# Designing a minibinder against a Desulfurococcus DUF123 protein

The target is a DUF123 domain-containing protein from the archaeon Desulfurococcus. Its site is a largely hydrophobic surface formed by helices, an exposed strand and neighbouring loops.

Target sequence: MRPVERSQRCSLIGLGEYVKSCYVLALEIPEGMVVEAVAGGRRLRLGPAVYFYIGSARGPCGVPCRVARHLAAVKAVRWHVDALTTNPVVVKHGFFMVRDTGGDCEAAVSRLLRGVLEPVKGFGCSDKPGDVSHLYACSGGVSECLPLVYSLLEDGGFNPIWVQAWMPWDA

Starting minibinder, 69 residues: MEFYKLIDGNYLEEITDEEYLSKVKKDVIAIFKINLENGEVAVLLVTKDDVVLFGSGKEEDIIKKLKKL

Structure prediction before any mutation:
């Protein structure tokens, strides 16, 4: 990891570049399970895979607050991805934060993923049809899919940080 | 114990206001962990409206500090 990692203050100075930016949420539908979702007015059936959802959050609290909402089990459905994150079958592994590059990071990240992963066409990008999708499936399992997406983001110059929900009291 | 509020852009501001820290501790809705290259972890405390960097260190030490909150 880059400057964010080097010392308590110095390694974390760069973290601010990640807070108001894009993120990639990693969700898994386990083998033997199917999840139905409504996206763009149609019903989708999503089979077993690790799914990567692309989003952005540039409000006052940024990505960590947006993802905390995505991880909540009970919430009003607002985004297409809410149909996945409120389903108890779906495993919520964590998310990548990407360094803010000042451009349209959702489009750029979508381009990186669609060359390698299977798009769920039209999901989460009705206002950005050129992106093909903001939800991408990886069939290799978590131990293969996370490093793959990390490498794609790193090769794209996004300097990703993998972040996961943590329950320190249960350790 | 060191707490840093994330300010717009690239700045971290050290939080020394104990009343504010007490409010953050009561209002936490998620705790996030980042594994660092040196084997330590950095921890984010997230409320509805704020992200606070709790600090970094060895995971076992961070757990002890969090349990005292």
């Amino acid at each position: 990891m880059r400057p964010v990692e080097r010392s308590q203050r110095c390694s974390l100075i760069g973290l601010g570049e990640y807070v108001k930016s894009c993120y990639v949420l990693a969700l898994e539908i386990p083998e033997g399970m199917v999840v139905e979702a409504v996206a763009g007015g149609r019903r989708l059936r999503l089979g077993p895979a690790v799914y990567f959802y692309i989003g952005s959050a540039r409000g006052p609290c940024g990505v960590p607050c947006r993802v905390a909402r995505h991880l909540a089990a009970v919430k009003a459905v607002r985004w297409h991805v809410d149909a996945l994150t409120t389903n108890p079958v779906v495993v919520k592994h964590g998310f990548f934060m990407v360094r803010d590059t000042g451009g349209d990071c959702e489009a750029a990240v979508s381009r990186l993923l669609r060359g390698v992963l299977e798009p769920v066409k039209g999901f989460g990008c009705s206002d950005k049809p050129g992106d093909v999708s903001h939800l991408y499936a990886c069939s290799g399992g978590v131990s293969e899919c996370l490093p793959l997406v990390y490498s794609l983001l790193e090769d794209g110059g996004f300097n990703p940080i993998w972040v996961q929900a943590w329950m320190p009291w249960d350790a | 114990m060191e707490f840093y509020k994330l300010i717009d852009g690239n700045y971290l501001e050290e939080i020394t206001d104990e009343e504010y820290l007490s409010k953050v501790k009561k209002d936490v809705i998620a705790i996030f962990k980042i594994n660092l290259e040196n084997g330590e972890v950095a921890v984010l405390l997230v409320t509805k409206d704020d992200v606070v960097l709790f600090g970094s260190g060895k995971e076992e030490d961070i757990i002890k500090k969090l349990k005292k909150l």

At the start, the binder's third strand makes backbone hydrogen bonds with target Gln164 and Trp166. Its sheet faces the target helices carrying Leu12 to Val19 and Pro64 to Leu71, while its second helix lies against target Trp166, Pro168 and Trp169.

All structures and outcomes here come from computed predictions, not from measurements of binding. Each candidate is made from the best design so far and compared with it, and mutations always refer to the binder.

## The sheet's margins and the second helix

What does Y4F, in the first strand, do to the starting design?

Result: It ranks about the same and is not kept. Binder Tyr4 has no consistent partner, whereas Phe4, lacking the hydroxyl, rests against target Val4, as does binder Leu12. These added hydrophobic contacts bring no clear benefit.

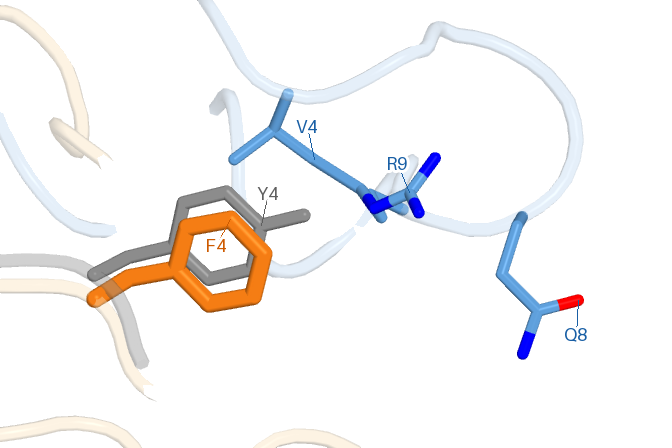
Y4F near target Val4, Gln8 and Arg9, with the old side chain gray, the new one orange and target residues blue. These views use one predicted model apiece and draw its polar contacts as dashes; some don't hold up in repeat predictions, and the text doesn't count them.

How does E59L, in the second helix, fare?

Result: Predicted binding is essentially unchanged, so the starting design stays. Binder Glu59 and its replacement both lie against target Trp166, and binder Lys33 gains a hydrogen bond to target Gln164. A more hydrophobic residue at this position appears to offer little.

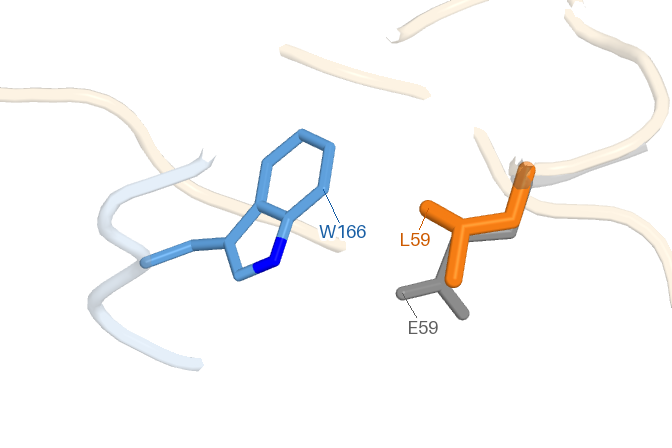
E59L beside target Trp166.

What happens when D50E lengthens an acidic loop residue?

Result: The candidate ranks better and becomes the best design so far. Aspartate and glutamate alike only graze target Cys61 and Cys65, so the local contacts do not explain the gain. Elsewhere, binder Lys25, Phe32 and Ile34 pick up contacts with target Trp169, Gln164 and Gln8, respectively, which may contribute.

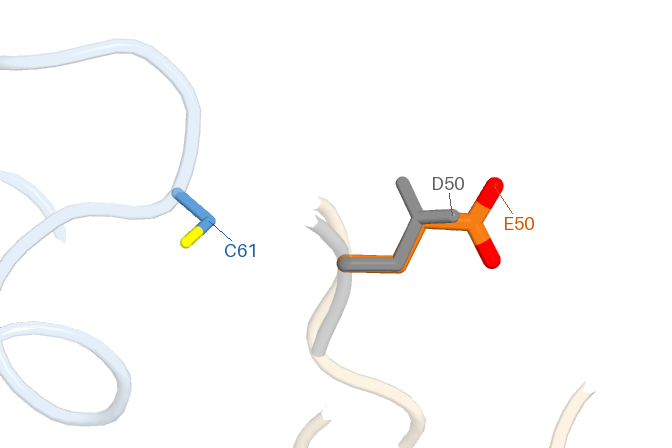
D50E near target Cys61.

With D50E in place, what is the effect of E59A?

Result: The ranking hardly moves, and the mutation is dropped. Binder Glu59 now hydrogen-bonds to target Trp166 as well as touching it; alanine keeps the contact without the bond. Together with the leucine candidate, this suggests a tolerant position.

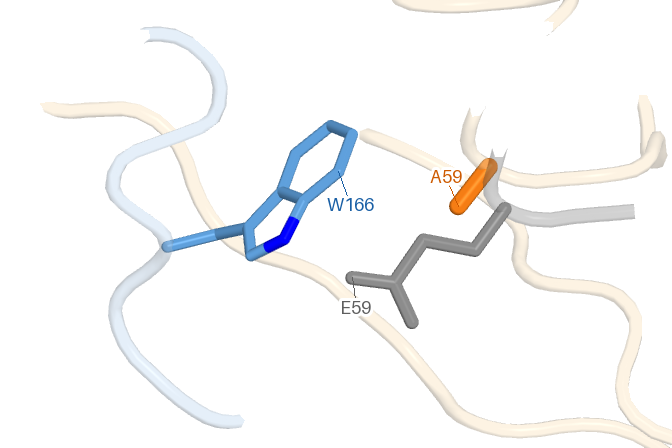
E59A beside target Trp166.

## Around the target's tryptophans

How does I31D + A42V, in the third and fourth strands, compare?

Result: The pair is predicted to strengthen binding and is carried forward. Binder Ile31 lies against target Trp166, Pro168 and Trp169. Aspartate keeps the backbone bond and contact with Trp166, leaves Pro168 and hydrogen-bonds to Trp169, whose indole NH is a natural partner for a carboxylate. Binder Val42, like the smaller alanine, touches target Leu12, and binder Gly9 gains a backbone bond with target Pro60. Neither mutation can be credited alone.

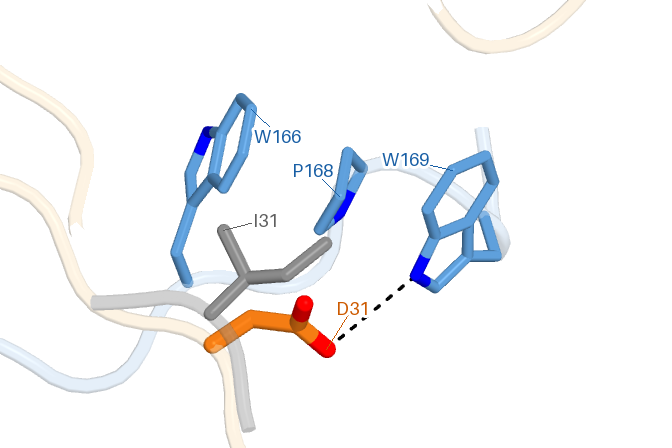
I31D among target Trp166, Pro168 and Trp169.

What follows when L66F puts an aromatic ring in the second helix?

Result: By the model, this candidate is less likely to bind, and it is set aside. Binder Leu66 touches target Trp166 and Trp169; phenylalanine keeps Trp166 but trades Trp169 for Met167. The binder shifts, and its Glu50 leaves target Cys61 and Cys65. The ring may be too bulky for the existing fit.

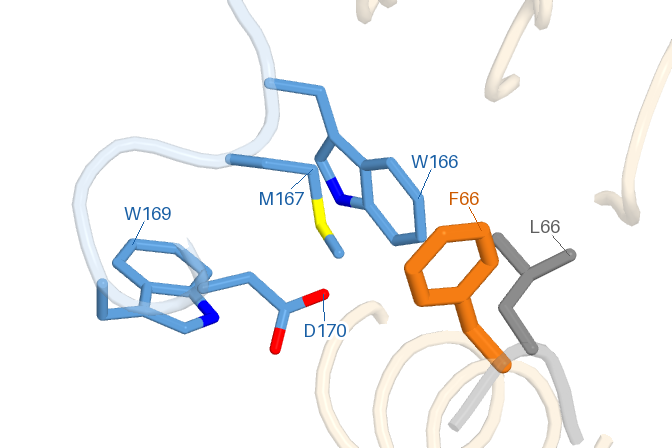
L66F with target Trp166, Met167, Trp169 and Asp170.

What about K67H, one residue along?

Result: It makes no clear difference to predicted binding, so lysine stays. Binder Lys67 leans on target Trp169, while histidine instead hydrogen-bonds to the backbone of target Pro168. The exchange seems roughly even.

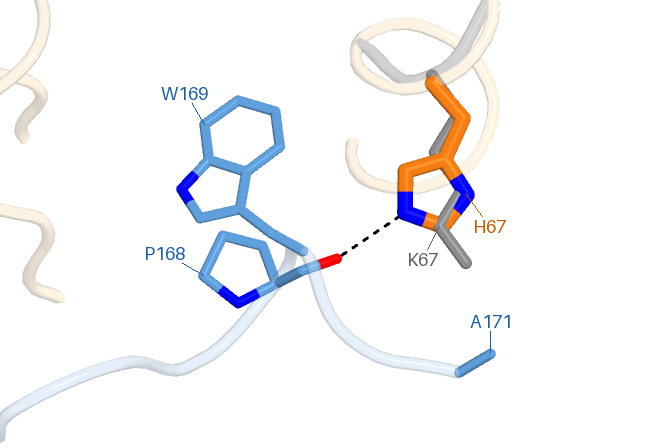
K67H near target Pro168, Trp169 and Ala171.

## The paired strand and the sheet around it

Threonine is common in strands. How does K33T rank?

Result: It ranks worse and is discarded. Both residues form the backbone bond with target Gln164 and touch target Trp166, but only lysine also lies against Gln164. Binder Asn35 loses its hydrogen bond to Gln164, and binder Leu45 loses Trp166. Lysine's long hydrocarbon stem probably covers surface that threonine cannot reach.

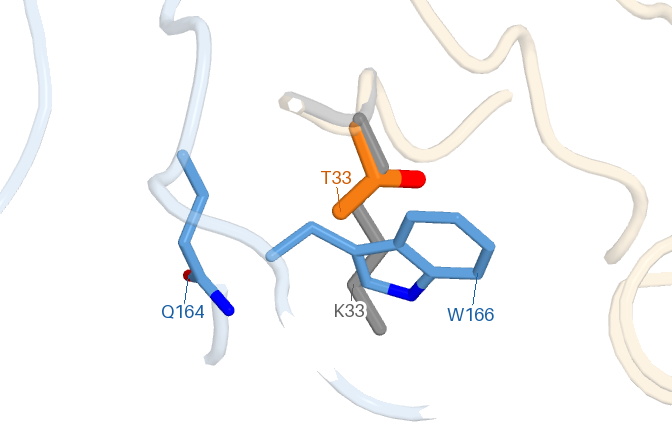
K33T beside target Gln164 and Trp166.

What does V52G do in the fifth strand?

Result: The mutation is predicted to weaken binding and is not kept. Binder Val52 rests on target Pro64, whereas glycine merely brushes target Cys61, and the binder settles differently. Glycine removes a hydrophobic side chain and favors strands less than valine does; either effect could be responsible.

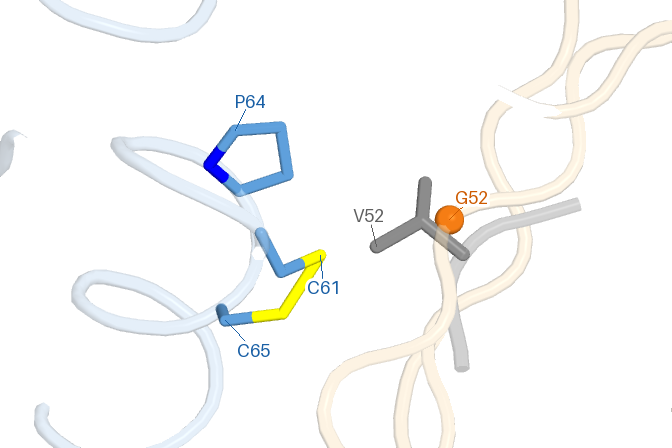
V52G near target Cys61, Pro64 and Cys65.

How does F32W + L66K affect the design?

Result: It ranks far worse, and both mutations are dropped. Binder Phe32 nestles among target Val67, Leu71, Phe95, Val163 and Gln164. Tryptophan adds target Ala68 and Ala165, while binder Lys66 keeps target Trp166 but lacks leucine's contact with Trp169. The binder moves, breaking the bond from its Gly9 to target Pro60. Crowding at position 32 or charge at 66 could be the cause, and this candidate cannot separate them.

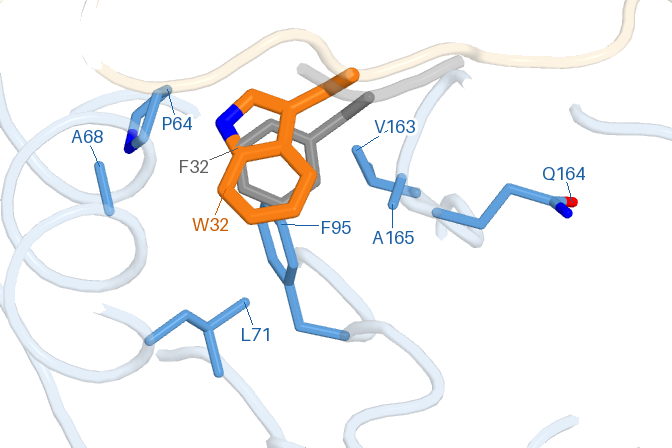
F32W among target residues including Ala68, Leu71, Phe95 and Val163.

What comes of N35T + L36K, farther along the third strand?

Result: The candidate is about as likely to bind, by the model, and is not adopted. Binder Asn35 hydrogen-bonds to target Gln8 and Gln164, and the backbone of binder Leu36 to target Ser7. Neither replacement keeps a lasting contact. Those bonds may be dispensable, or offset by new contacts of binder Phe32 with target Ala68 and Ala165 and of binder Val51 with target Pro64.

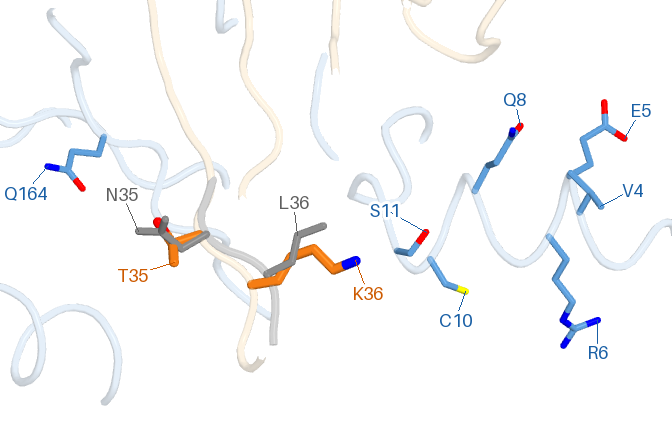
N35T + L36K with target residues including Arg6, Gln8, Cys10 and Gln164.

What does Y4F do now, alongside the mutations carried forward?

Result: Again the ranking is level, and tyrosine stays. Either ring now rests against target Leu12, suggesting that the hydroxyl matters little.

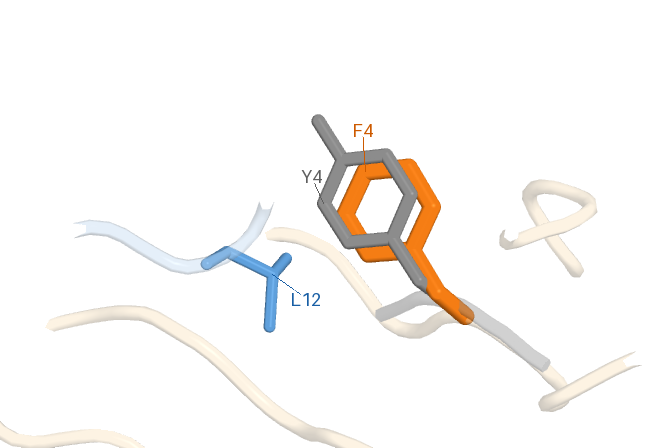
Y4F beside target Leu12.

Where does K33E + L36M stand against the best design so far?

Result: The pair is predicted to weaken binding greatly and is rejected. Binder Glu33 keeps the backbone bond with target Gln164 but loses lysine's packing against Gln164 and Trp166. Binder Met36 loses the bond to target Ser7 and only skims Ser11. Given K33T, position 33 is the likelier cause, although it is not isolated here.

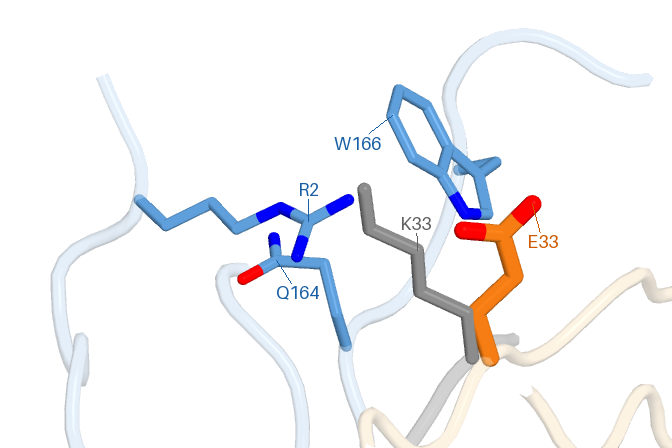
K33E with target Arg2, Gln164 and Trp166.

D31I + L36D restores the original isoleucine and adds an acid farther along. What happens?

Result: The candidate ranks worse and is left behind. Binder Ile31 regains target Pro168 but loses the hydrogen bond to Trp169. Binder Asp36 exchanges the bond to target Ser7 for one to the backbone of Cys10, and binder Gly9 lets go of target Pro60. This fits a useful role for Asp31, though L36D could also be responsible.

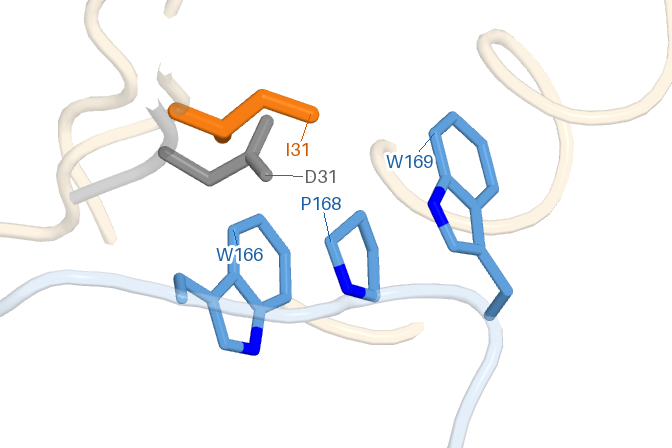
D31I among target Trp166, Pro168 and Trp169.

## Facing the target's helices

What is the effect of L12F, in the second strand?

Result: By the model, the candidate is more likely to bind, and it becomes the best design so far. Binder Leu12 touches the target's own Leu12; phenylalanine instead spreads over target Leu15, Gly16 and Val19. A glycine leaves a hollow on a helix surface, and the flat ring plausibly fills it. Binder Leu6 also gains contact with target Cys61.

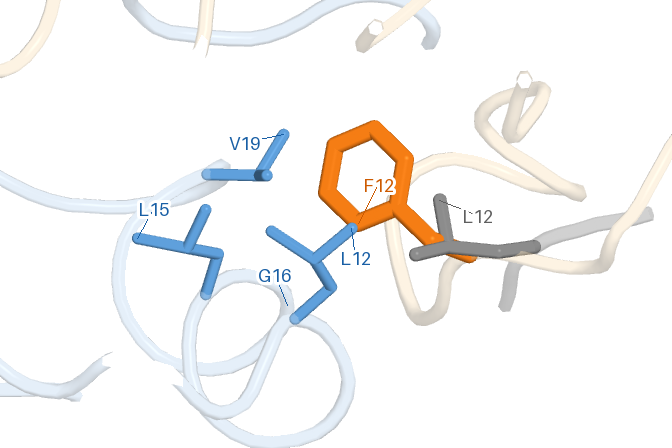
L12F with target Leu12, Leu15, Gly16 and Val19.

How does G9M fare in the loop between the first two strands?

Result: It ranks far worse, so glycine stays. Methionine touches target Lys20, but glycine's backbone bond with target Pro60 disappears. Binder Asp8 also loses its hydrogen bond to Lys20, and binder Phe12 loses target Val19. A side chain here seems to disturb how the loop sits.

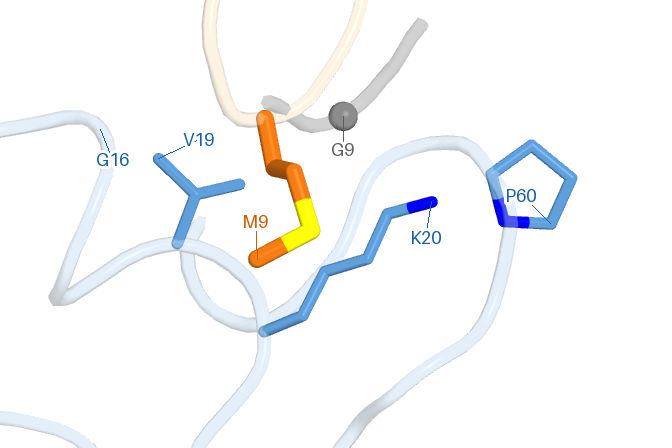
G9M near target Gly16, Val19, Lys20 and Pro60.

What does L6A + N35D do?

Result: Binding is predicted to be much weaker, and neither mutation is kept. Binder Leu6 spans target Val19 and Cys61, while alanine holds neither. Binder Asp35 still hydrogen-bonds to target Gln164 but no longer to Gln8. The binder shifts, and its Gly9 loses target Pro60. Since position 35 tolerates change in an earlier candidate, the missing leucine is the likelier, though unproven, explanation.

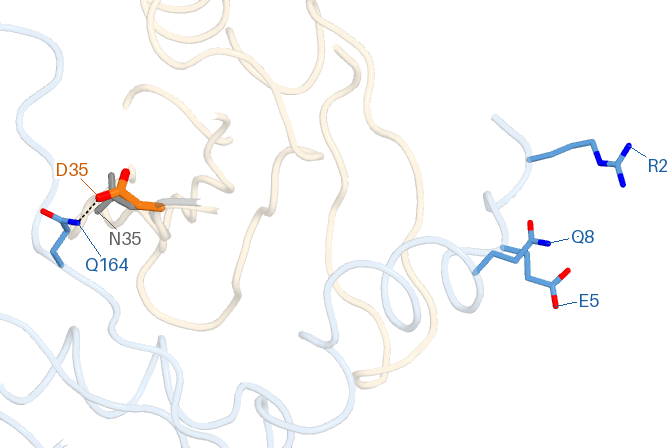
N35D with target Arg2, Glu5, Gln8 and Gln164.

How does an aromatic side chain in the loop, G9W, compare?

Result: The model makes this candidate far less likely to bind, and it is discarded. Tryptophan lies against target Val19 and Lys20 in place of glycine's bond with Pro60. Binder Leu6 loses target Val19 and Cys61, and binder Asp8 its bond to Lys20. As with methionine, added bulk appears to displace neighbouring contacts.

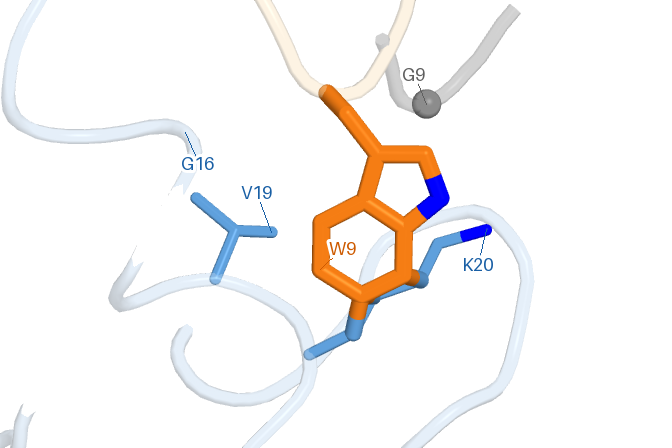
G9W near target Gly16, Val19 and Lys20, with the old binder superimposed on the new pose.

What happens when A30S adds a hydroxyl to the third strand?

Result: The candidate ranks about level, and alanine stays. Both residues touch target Ala68, and serine adds a hydrogen bond to its backbone. That bond may only repay the cost of taking the hydroxyl out of water.

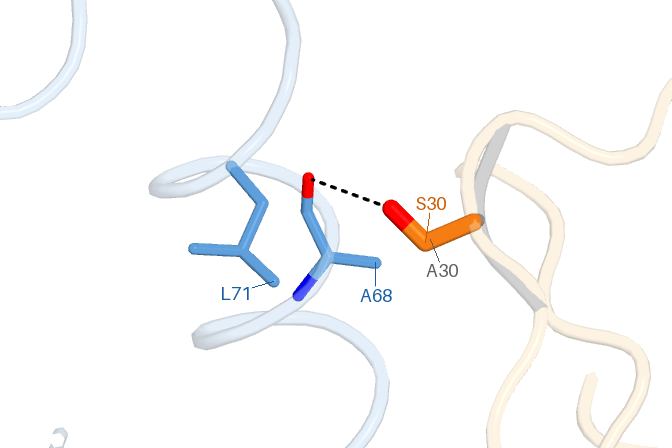
A30S beside target Ala68 and Leu71.

## The whole interface

The best design overall carries L12F + I31D + A42V + D50E. It ranks far better than the start, and its interface is predicted with confidence.

Final sequence: MEFYKLIDGNYFEEITDEEYLSKVKKDVIADFKINLENGEVVVLLVTKDEVVLFGSGKEEDIIKKLKKL

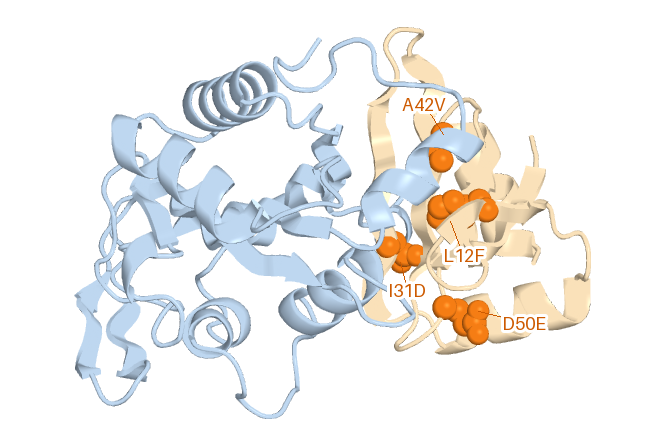
The final complex, with the target pale blue, the binder pale orange and side chains that differ from the start as orange spheres.

The predictions favor a binder strand that pairs with the backbone of target Gln164 and Trp166. Along it, binder Phe32 and Ile34 supply hydrophobic packing, though neither is tested alone, and the long Lys33 lies across both of those target residues. Binder Asp31, hydrogen-bonded to target Trp169, is favored together with Val42.

Around that strand, the model prefers an aromatic ring at binder position 12 over target Gly16, glycine at 9, valine at 52, leucine at 66 beside the tryptophans, and probably leucine at 6. Glutamate is preferred to aspartate at 50 for no clear local reason. Binder positions 4, 30, 59 and 67 tolerate the replacements tried.

The predictions argue against bulk at position 9, phenylalanine at 66 and shorter side chains at 33 or 52. From paired mutations only, they also cast doubt on an acid at 33, alanine at 6, and tryptophan at 32 combined with lysine at 66. They favor new contacts that leave the binder seated as it is, with its strand pairing and glycine loop intact.